Designing a minibinder for a ComN-like regulator

The surface this binder covers is mostly helical, with exposed hydrophobic side chains among polar and acidic ones. It belongs to a ComN-like post-transcriptional regulator from Bacillaceae, and the 75-residue binder meets it with its second and third helices. All structures and outcomes here are computed predictions, untested by experiment.

Target sequence: MTAHPYERWHSTLYPFLVSKMEELQLLGYPEATTAEVWSYLLHKKWKKPKEDVFLHQLVQDVMSVSVSGYMTFLTVEAYKAPAFDLKGLT

Starting binder: MLSEEEIKEIREELWDIYNELLKIKKEAKEEGNEDAYQIAKIALKEIKKHLENGGVNAKIALTTAKIFLKFLKKQ

Predicted complex (target, then binder):
Amino acid sequence: MTAHPYERWHSTLYPFLVSKMEELQLLGYPEATTAEVWSYLLHKKWKKPKEDVFLHQLVQDVMSVSVSGYMTFLTVEAYKAPAFDLKGLT
Amino acid sequence: MLSEEEIKEIREELWDIYNELLKIKKEAKEEGNEDAYQIAKIALKEIKKHLENGGVNAKIALTTAKIFLKFLKKQ
């Protein structure tokens, strides 16, 4: 798989991913993770990344993640993934 | 449920951070630091957004403010 052009920004953007994750958790989604927020950004919001991007534009994109867009993305991704039986993991 | 004392403490800390962000925004504009200027603007907008619903999201506003302030001070 070719790496997304914005992967290099992950460490810089991480505090803002934490901020968004905490917002989602407070709004009723306690299982929200930074990894899921990052995945949403890479696959939906940044599906067509720009070559010339400024840091503040990426920060704005992170903070603009909505509950509805995030939850819709997670629902779609759950349908794509093969079923995984978690009962054996208890 | 937050107590009256907890809400007061949140408001006081948030006020201090808000004023620090205003100072950072002004200094970034004067120095031509476009990224810091815009990021400070985003921080102020996010704080305002979380407070517009009658202050119900005061914890989110404080957490958000701290993250932005820490980030801008490291720059």
């Amino acid at each position: 798989m070719t790496a997304h052009p914005y992967e290099r920004w992950h460490s810089t953007l991480y505090p803002f991913l934490v901020s968004k994750m905490e917002e989602l958790q407070l709004l009723g989604y306690p299982e929200a993770t930074t990894a899921e927020v990052w995945s949403y950004l890479l696959h939906k919001k940044w599906k067509k990344p720009k070559e010339d991007v400024f840091l503040h534009q990426l920060v704005q994109d992170v903070m603009s993640v909505s509950v509805s867009g995030y939850m819709t993305f997670l629902t779609v991704e759950a349908y794509k993934a093969p079923a995984f039986d978690l009962k054996g993991l208890t | 449920m937050l107590s009256e004392e907890e809400i007061k403490e949140i408001r006081e800390e948030l006020w201090d951070i808000y004023n620090e962000l205003l100072k950072i925004k002004k200094e970034a504009k004067e120095e031509g630091n476009e990224d810091a200027y815009q990021i400070a603007k985003i921080a102020l907008k996010e704080i305002k957004k979380h407070l517009e619903n009658g202050g119900v999201n005061a914890k989110i506003a404080l957490t958000t403010a701290k993250i932005f302030l820490k980030f801008l001070k490291k720059q």

Each candidate carries mutations in the binder and is compared with the reference, the best design so far.

Q: Ala36 has no steady target contact, and Ile67 rests on target Pro15, Phe16 and Ser19. Do p.Ala36Leu and p.Ile67Thr compromise binding?

A: No, the prediction improves, and this becomes the reference. Leu36 stays off the target, while Thr67 keeps all three partners, its hydroxyl perhaps suiting the polar Ser19. Binder Lys59 and Ile60 also gain target Leu26 and Leu27, respectively. Neither mutation can be credited alone.

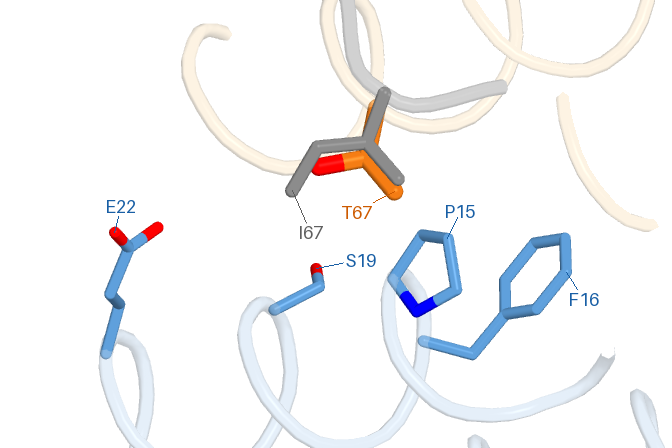
The p.Ile67Thr site, old side chain gray and new orange, with target Pro15, Phe16, Ser19 and Glu22 in blue. Throughout, dashed lines are the polar contacts of just the one model drawn; the description keeps to bonds found in a majority of the models.

Q: Lys8 and Glu20, on the binder's first helix, make no steady target contact. Which way does binding move with p.Lys8Arg and p.Glu20Lys?

A: Neither way, in the model. The new residues also miss the target, which probably explains it.

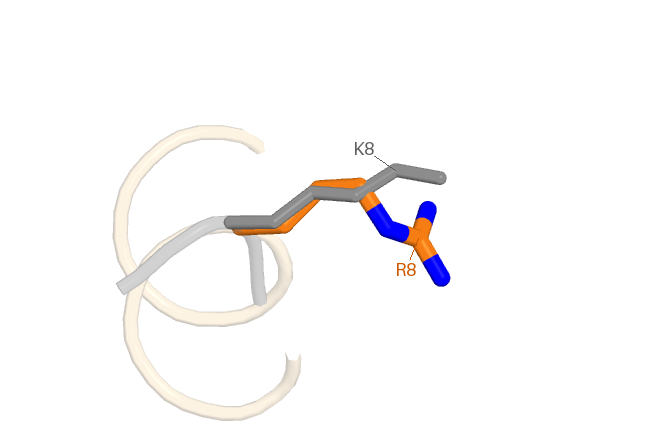
The p.Lys8Arg site, with no target residue near enough to draw.

Q: Ile42 touches target Gln60, His50 grazes Glu23, Lys59 touches Leu26, and Phe68 covers Phe16, Val59 and Met63. How do p.Ile42Val, p.His50Tyr, p.Lys59Gln and p.Phe68Tyr affect the favourability of binding?

A: It is predicted to stay about level, so the reference stands. Val42 and Gln59 only brush their partners, and Tyr50 has none. Tyr68 keeps target Phe16 and Met63, and a new hydrogen bond from Thr67 to target Ser19 may offset the losses.

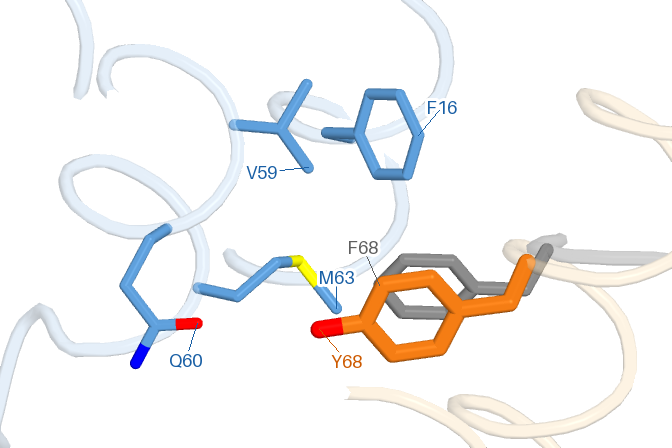
The p.Phe68Tyr site with target Phe16, Val59, Gln60 and Met63.

Q: Ile60 lies against target Glu23, Leu26 and Leu27, Thr63 grazes Glu22, Thr67 meets Pro15, Phe16 and Ser19, and Phe71 meets Phe16 and Leu55. Would I regret ordering p.Ile60Leu, p.Thr63Ile, p.Thr67Ile and p.Phe71Leu?

A: Probably, as predicted binding worsens. Leu60 trades target Leu27 for Glu22, Ile63 makes no steady contact, and Ile67 loses Ser19. Leu71 keeps both partners but may cover them less fully than a ring.

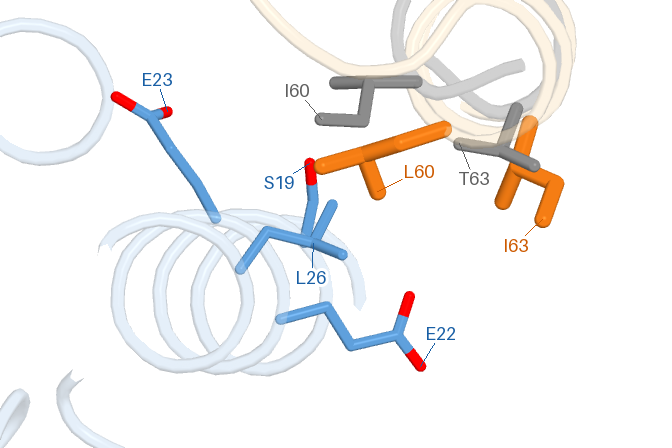
The p.Ile60Leu and p.Thr63Ile sites, old binder overlaid on the new pose, with target Ser19, Glu22, Glu23 and Leu26.

Q: Asp35 hydrogen-bonds to target His56 and the backbone of Leu55 and His56, while Phe68 covers Phe16, Val59 and Met63. Do p.Asp35Ile and p.Phe68Met compromise binding?

A: Yes, severely, according to the model. Ile35 has no side-chain hydrogen-bond acceptor and merely skims the target, and Met68 keeps only Phe16. Either loss could be responsible.

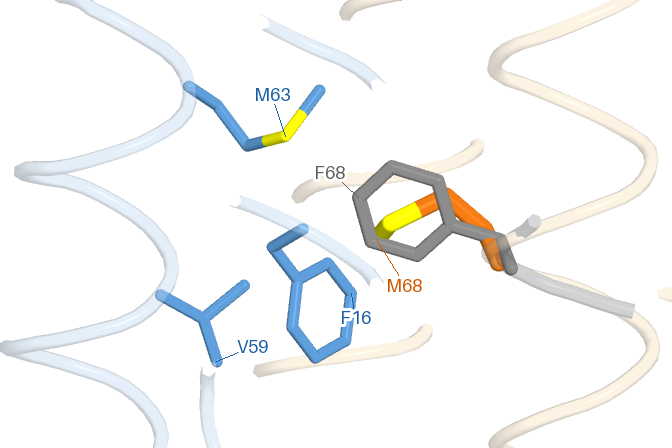
The p.Phe68Met site with target Phe16, Val59 and Met63.

Q: Ile42 touches target Gln60, and Phe71 touches Phe16 and Leu55. In which direction do p.Ile42Phe and p.Phe71Gln shift binding?

A: Downward, by prediction. Phe42 adds target Met63, though binder Glu46 loses it. Gln71 trades Leu55 for Pro15, and its amide is probably a poor match for this hydrophobic patch.

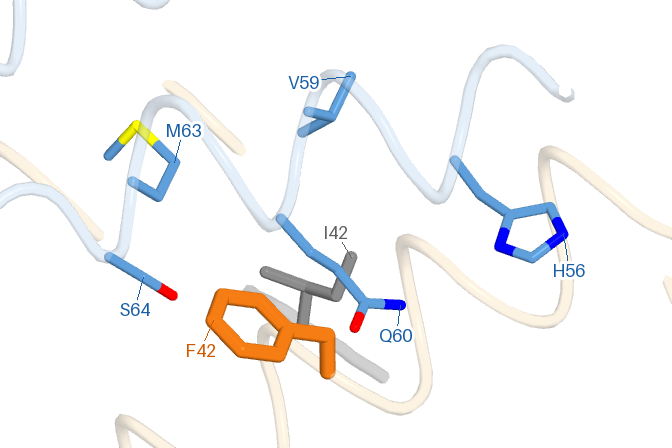
The p.Ile42Phe site with target His56, Val59, Gln60, Met63 and Ser64.

Q: Gln38 leans on target His56, and Ile42 on Gln60. What do p.Gln38Glu and p.Ile42Val do to the favourability of binding?

A: The model finds little difference, and the reference stays. Both new residues keep their partners. Binder Asp35 loses its hydrogen bonds to target His56, so these seem dispensable here.

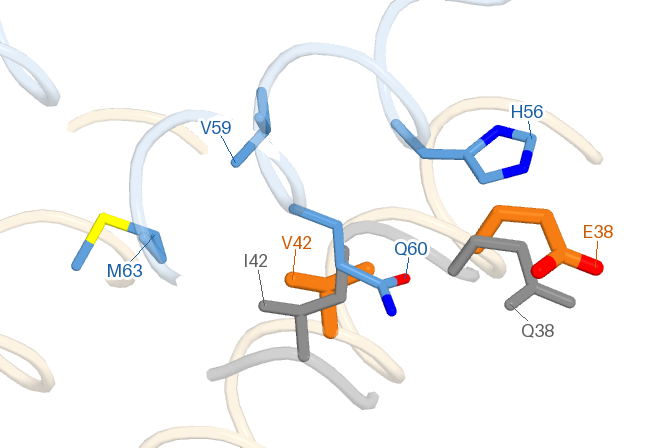
The p.Ile42Val and p.Gln38Glu sites with target His56, Val59, Gln60 and Met63.

Q: Ile39 sits on target Leu55, His56 and Val59, Ile42 touches Gln60, Lys45 grazes Gln60, and binder Val56 grazes Leu26 and Leu27. Would I regret p.Ile39Val, p.Ile42Leu, p.Lys45Arg and p.Val56Leu?

A: Probably, since modelled binding declines. Leu42 adds target Val59, Arg45 still grazes Gln60, and Leu56 loses contact. Val39, one carbon shorter, keeps only His56, and that lost hydrophobic packing is a plausible cause.

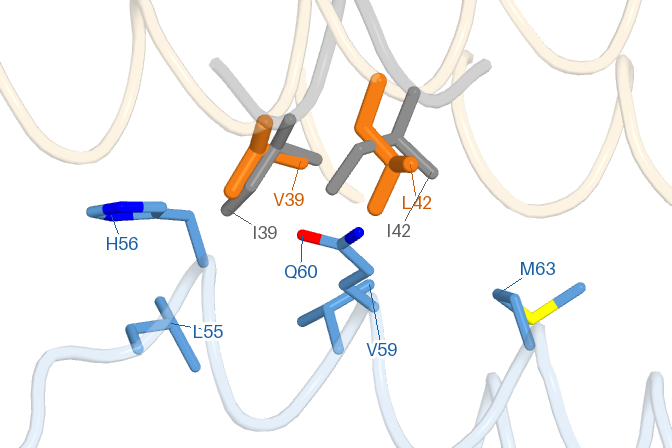
The p.Ile42Leu and p.Ile39Val sites with target Leu55, His56, Val59, Gln60 and Met63.

Q: Asp35 bonds to target Leu55 and His56, Ile42 touches Gln60, Lys59 touches Leu26, and Thr67 meets Pro15, Phe16 and Ser19. Do p.Asp35Asn, p.Ile42Ala, p.Lys59Tyr and p.Thr67Tyr compromise binding?

A: Yes, the prediction is far worse. The model cannot place the binder reliably, so contacts offer no explanation. Tyrosine may simply be too bulky for position 67.

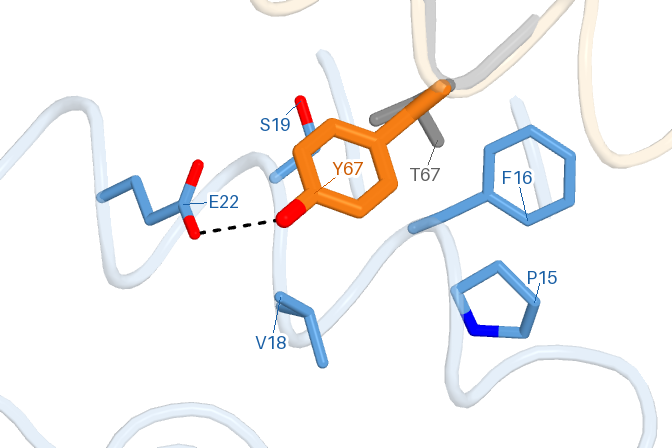
The p.Thr67Tyr site with target Pro15, Phe16, Val18, Ser19 and Glu22.

Q: Ile39, Thr67, Phe68 and Phe71 together cover the target patch around Phe16, Leu55 and Val59. Which way does binding go with p.Ile39Val, p.Thr67Ser, p.Phe68Trp and p.Phe71Leu?

A: Steeply downward, in the model. Val39 loses target Val59, Ser67 keeps only Pro15, Trp68 leaves Val59 and Met63 for Pro15, and Leu71 touches only Thr12. Resizing so many neighbours probably spoils their fit.

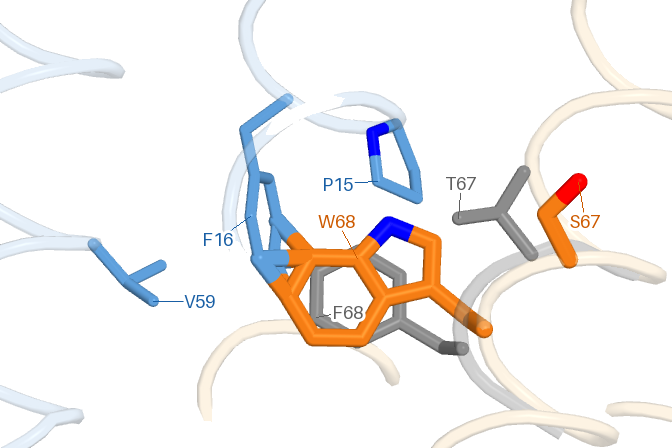
The p.Phe68Trp and p.Thr67Ser sites, old binder overlaid on the new pose, with target Pro15, Phe16 and Val59.

Q: Ile39 sits on target Leu55, His56 and Val59, and His50 grazes Glu23. How is the favourability of binding affected by p.Ile39Tyr and p.His50Ala?

A: It is predicted to fall sharply. Ala50 loses contact, while Tyr39 keeps all three partners. Its ring may crowd the site, since nearby Asp35 loses its bonds to target His56, although that loss has been tolerated before.

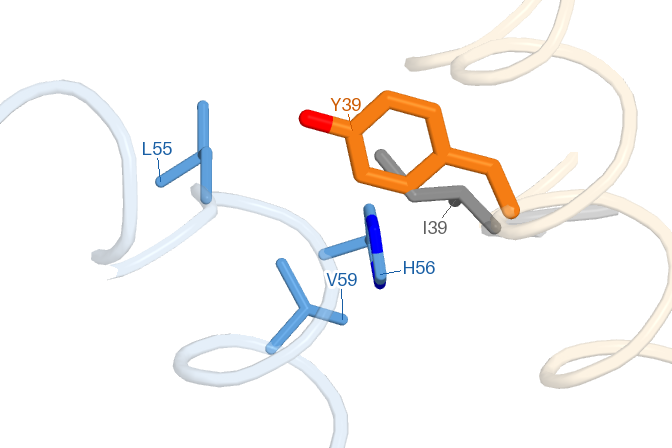
The p.Ile39Tyr site with target Leu55, His56 and Val59.

Q: Ile42 touches target Gln60, and Phe71 touches Phe16 and Leu55. Are p.Ile42Val and p.Phe71Thr mutations I'd regret?

A: Very likely, as computed binding is much worse. Val42 keeps Gln60, but Thr71 loses Leu55. Val42 has appeared in two neutral candidates, so suspicion falls on the missing ring at 71.

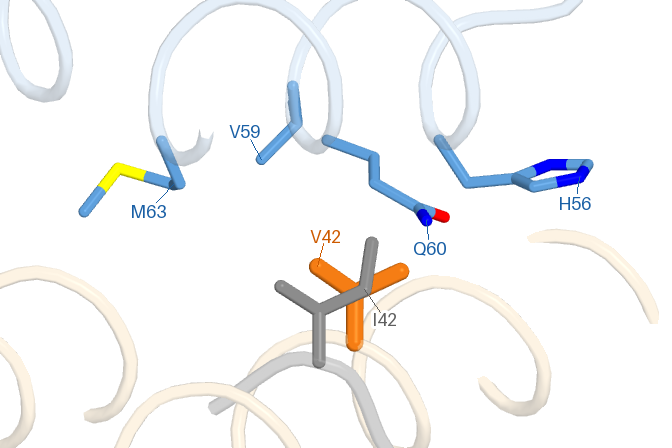
The p.Ile42Val site with target His56, Val59, Gln60 and Met63.

Q: Asp35 bonds to target Leu55 and His56, and Thr67 meets Pro15, Phe16 and Ser19. Do p.Asp35Ser and p.Thr67Ser compromise binding?

A: Yes, the predicted loss is large. Ser35 makes no steady contact, and Ser67 only brushes Pro15 and Ser19. Serine seems to lack both aspartate's reach and the packing of threonine's methyl group.

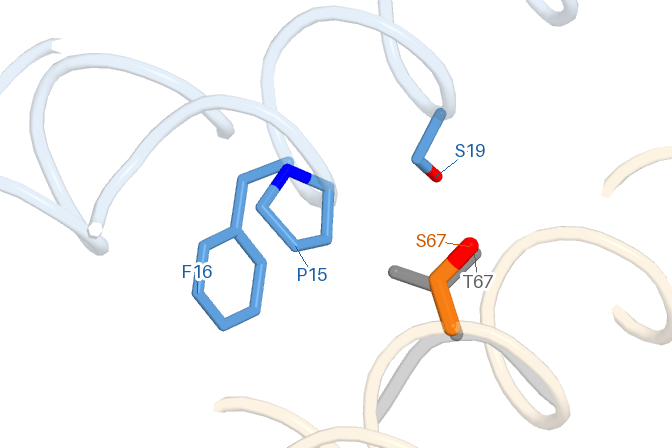
The p.Thr67Ser site with target Pro15, Phe16 and Ser19.

Q: Glu4 and Trp15 have no steady target contact, Lys59 touches target Leu26, and Thr63 grazes Glu22. Which way do p.Glu4Pro, p.Trp15Ala, p.Lys59Leu and p.Thr63Lys move binding?

A: Upward, by prediction, making this the reference. Pro4 and Ala15 stay off the target, while Leu59 and Lys63 both press on Leu26. Leucine and lysine's hydrocarbon stem may bury it better, though no mutation is tested alone.

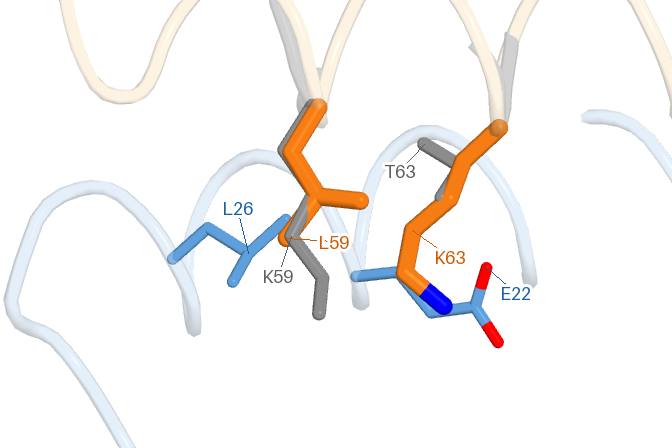
The p.Thr63Lys and p.Lys59Leu sites with target Glu22 and Leu26.

Q: Gln38 leans on target His56, and binder Val56 now rests on Leu26. How do p.Gln38Asn and p.Val56Leu affect the favourability of binding?

A: It is about unchanged in the model, so the reference stands. Both conservative replacements keep their partners, suggesting some freedom in length.

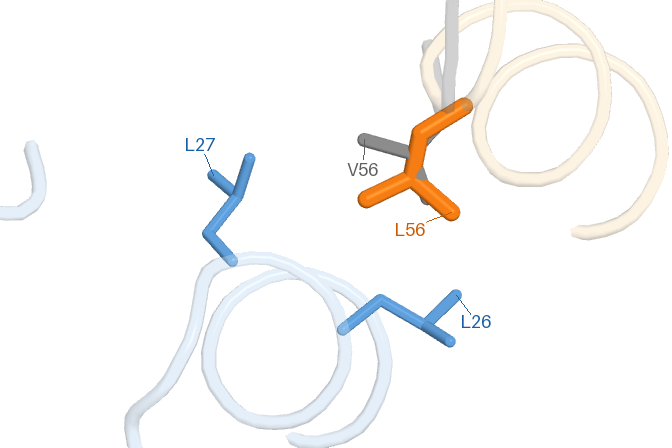
The p.Val56Leu site with target Leu26 and Leu27.

Q: Lys49 grazes target Met63, Lys63 touches Leu26, Thr64 grazes Ser19 and Met63, and Phe71 meets Phe16 and Leu55. Would I regret p.Lys49Pro, p.Lys63Met, p.Thr64Phe and p.Phe71Arg?

A: Very likely, as predicted binding is far worse and no dependable pose emerges. Contacts cannot explain it, but proline may disrupt the second helix, and arginine would bring charge to a hydrophobic patch.

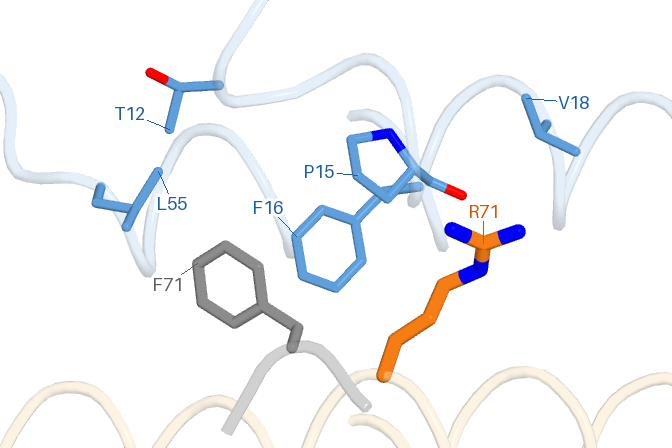
The p.Phe71Arg site with target Thr12, Pro15, Phe16, Val18 and Leu55.

The best design carries p.Ala36Leu and p.Ile67Thr, plus p.Glu4Pro, p.Trp15Ala, p.Lys59Leu and p.Thr63Lys. It is predicted to bind far better than the start, with a confidently modelled interface.

Final binder: MLSPEEIKEIREELADIYNELLKIKKEAKEEGNEDLYQIAKIALKEIKKHLENGGVNALIALKTAKTFLKFLKKQ

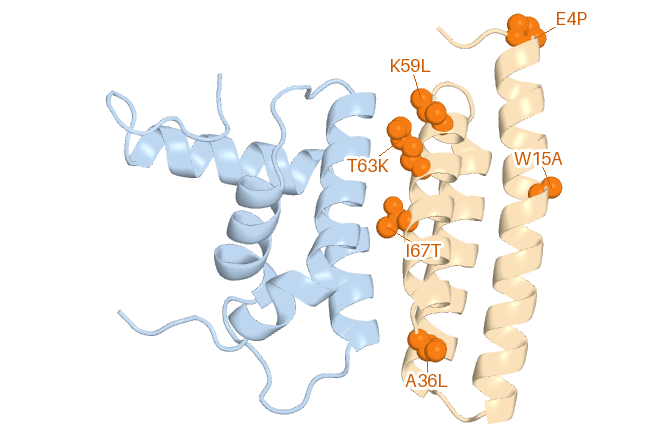
The final complex, target pale blue and binder pale orange, with side chains that differ from the start as orange spheres.

Though inferred from grouped mutations, the preferences are fairly consistent. The predictions favor binder Ile39, Phe68 and Phe71 over the hydrophobic patch of target Phe16, Leu55, Val59 and Met63, with tyrosine tolerated at 68. They favor aspartate at 35 near target His56 and a compact threonine at 67 beside Ser19. Around target Leu26, they favor the hydrocarbon of binder Leu59, Ile60 and Lys63. Binder positions 38, 42 and 56 can accept some conservative changes.

The predictions argue against replacing Asp35, shrinking or enlarging residues 39 and 67, putting methionine or tryptophan at 68, or exchanging the ring at 71 for a smaller, polar or charged side chain.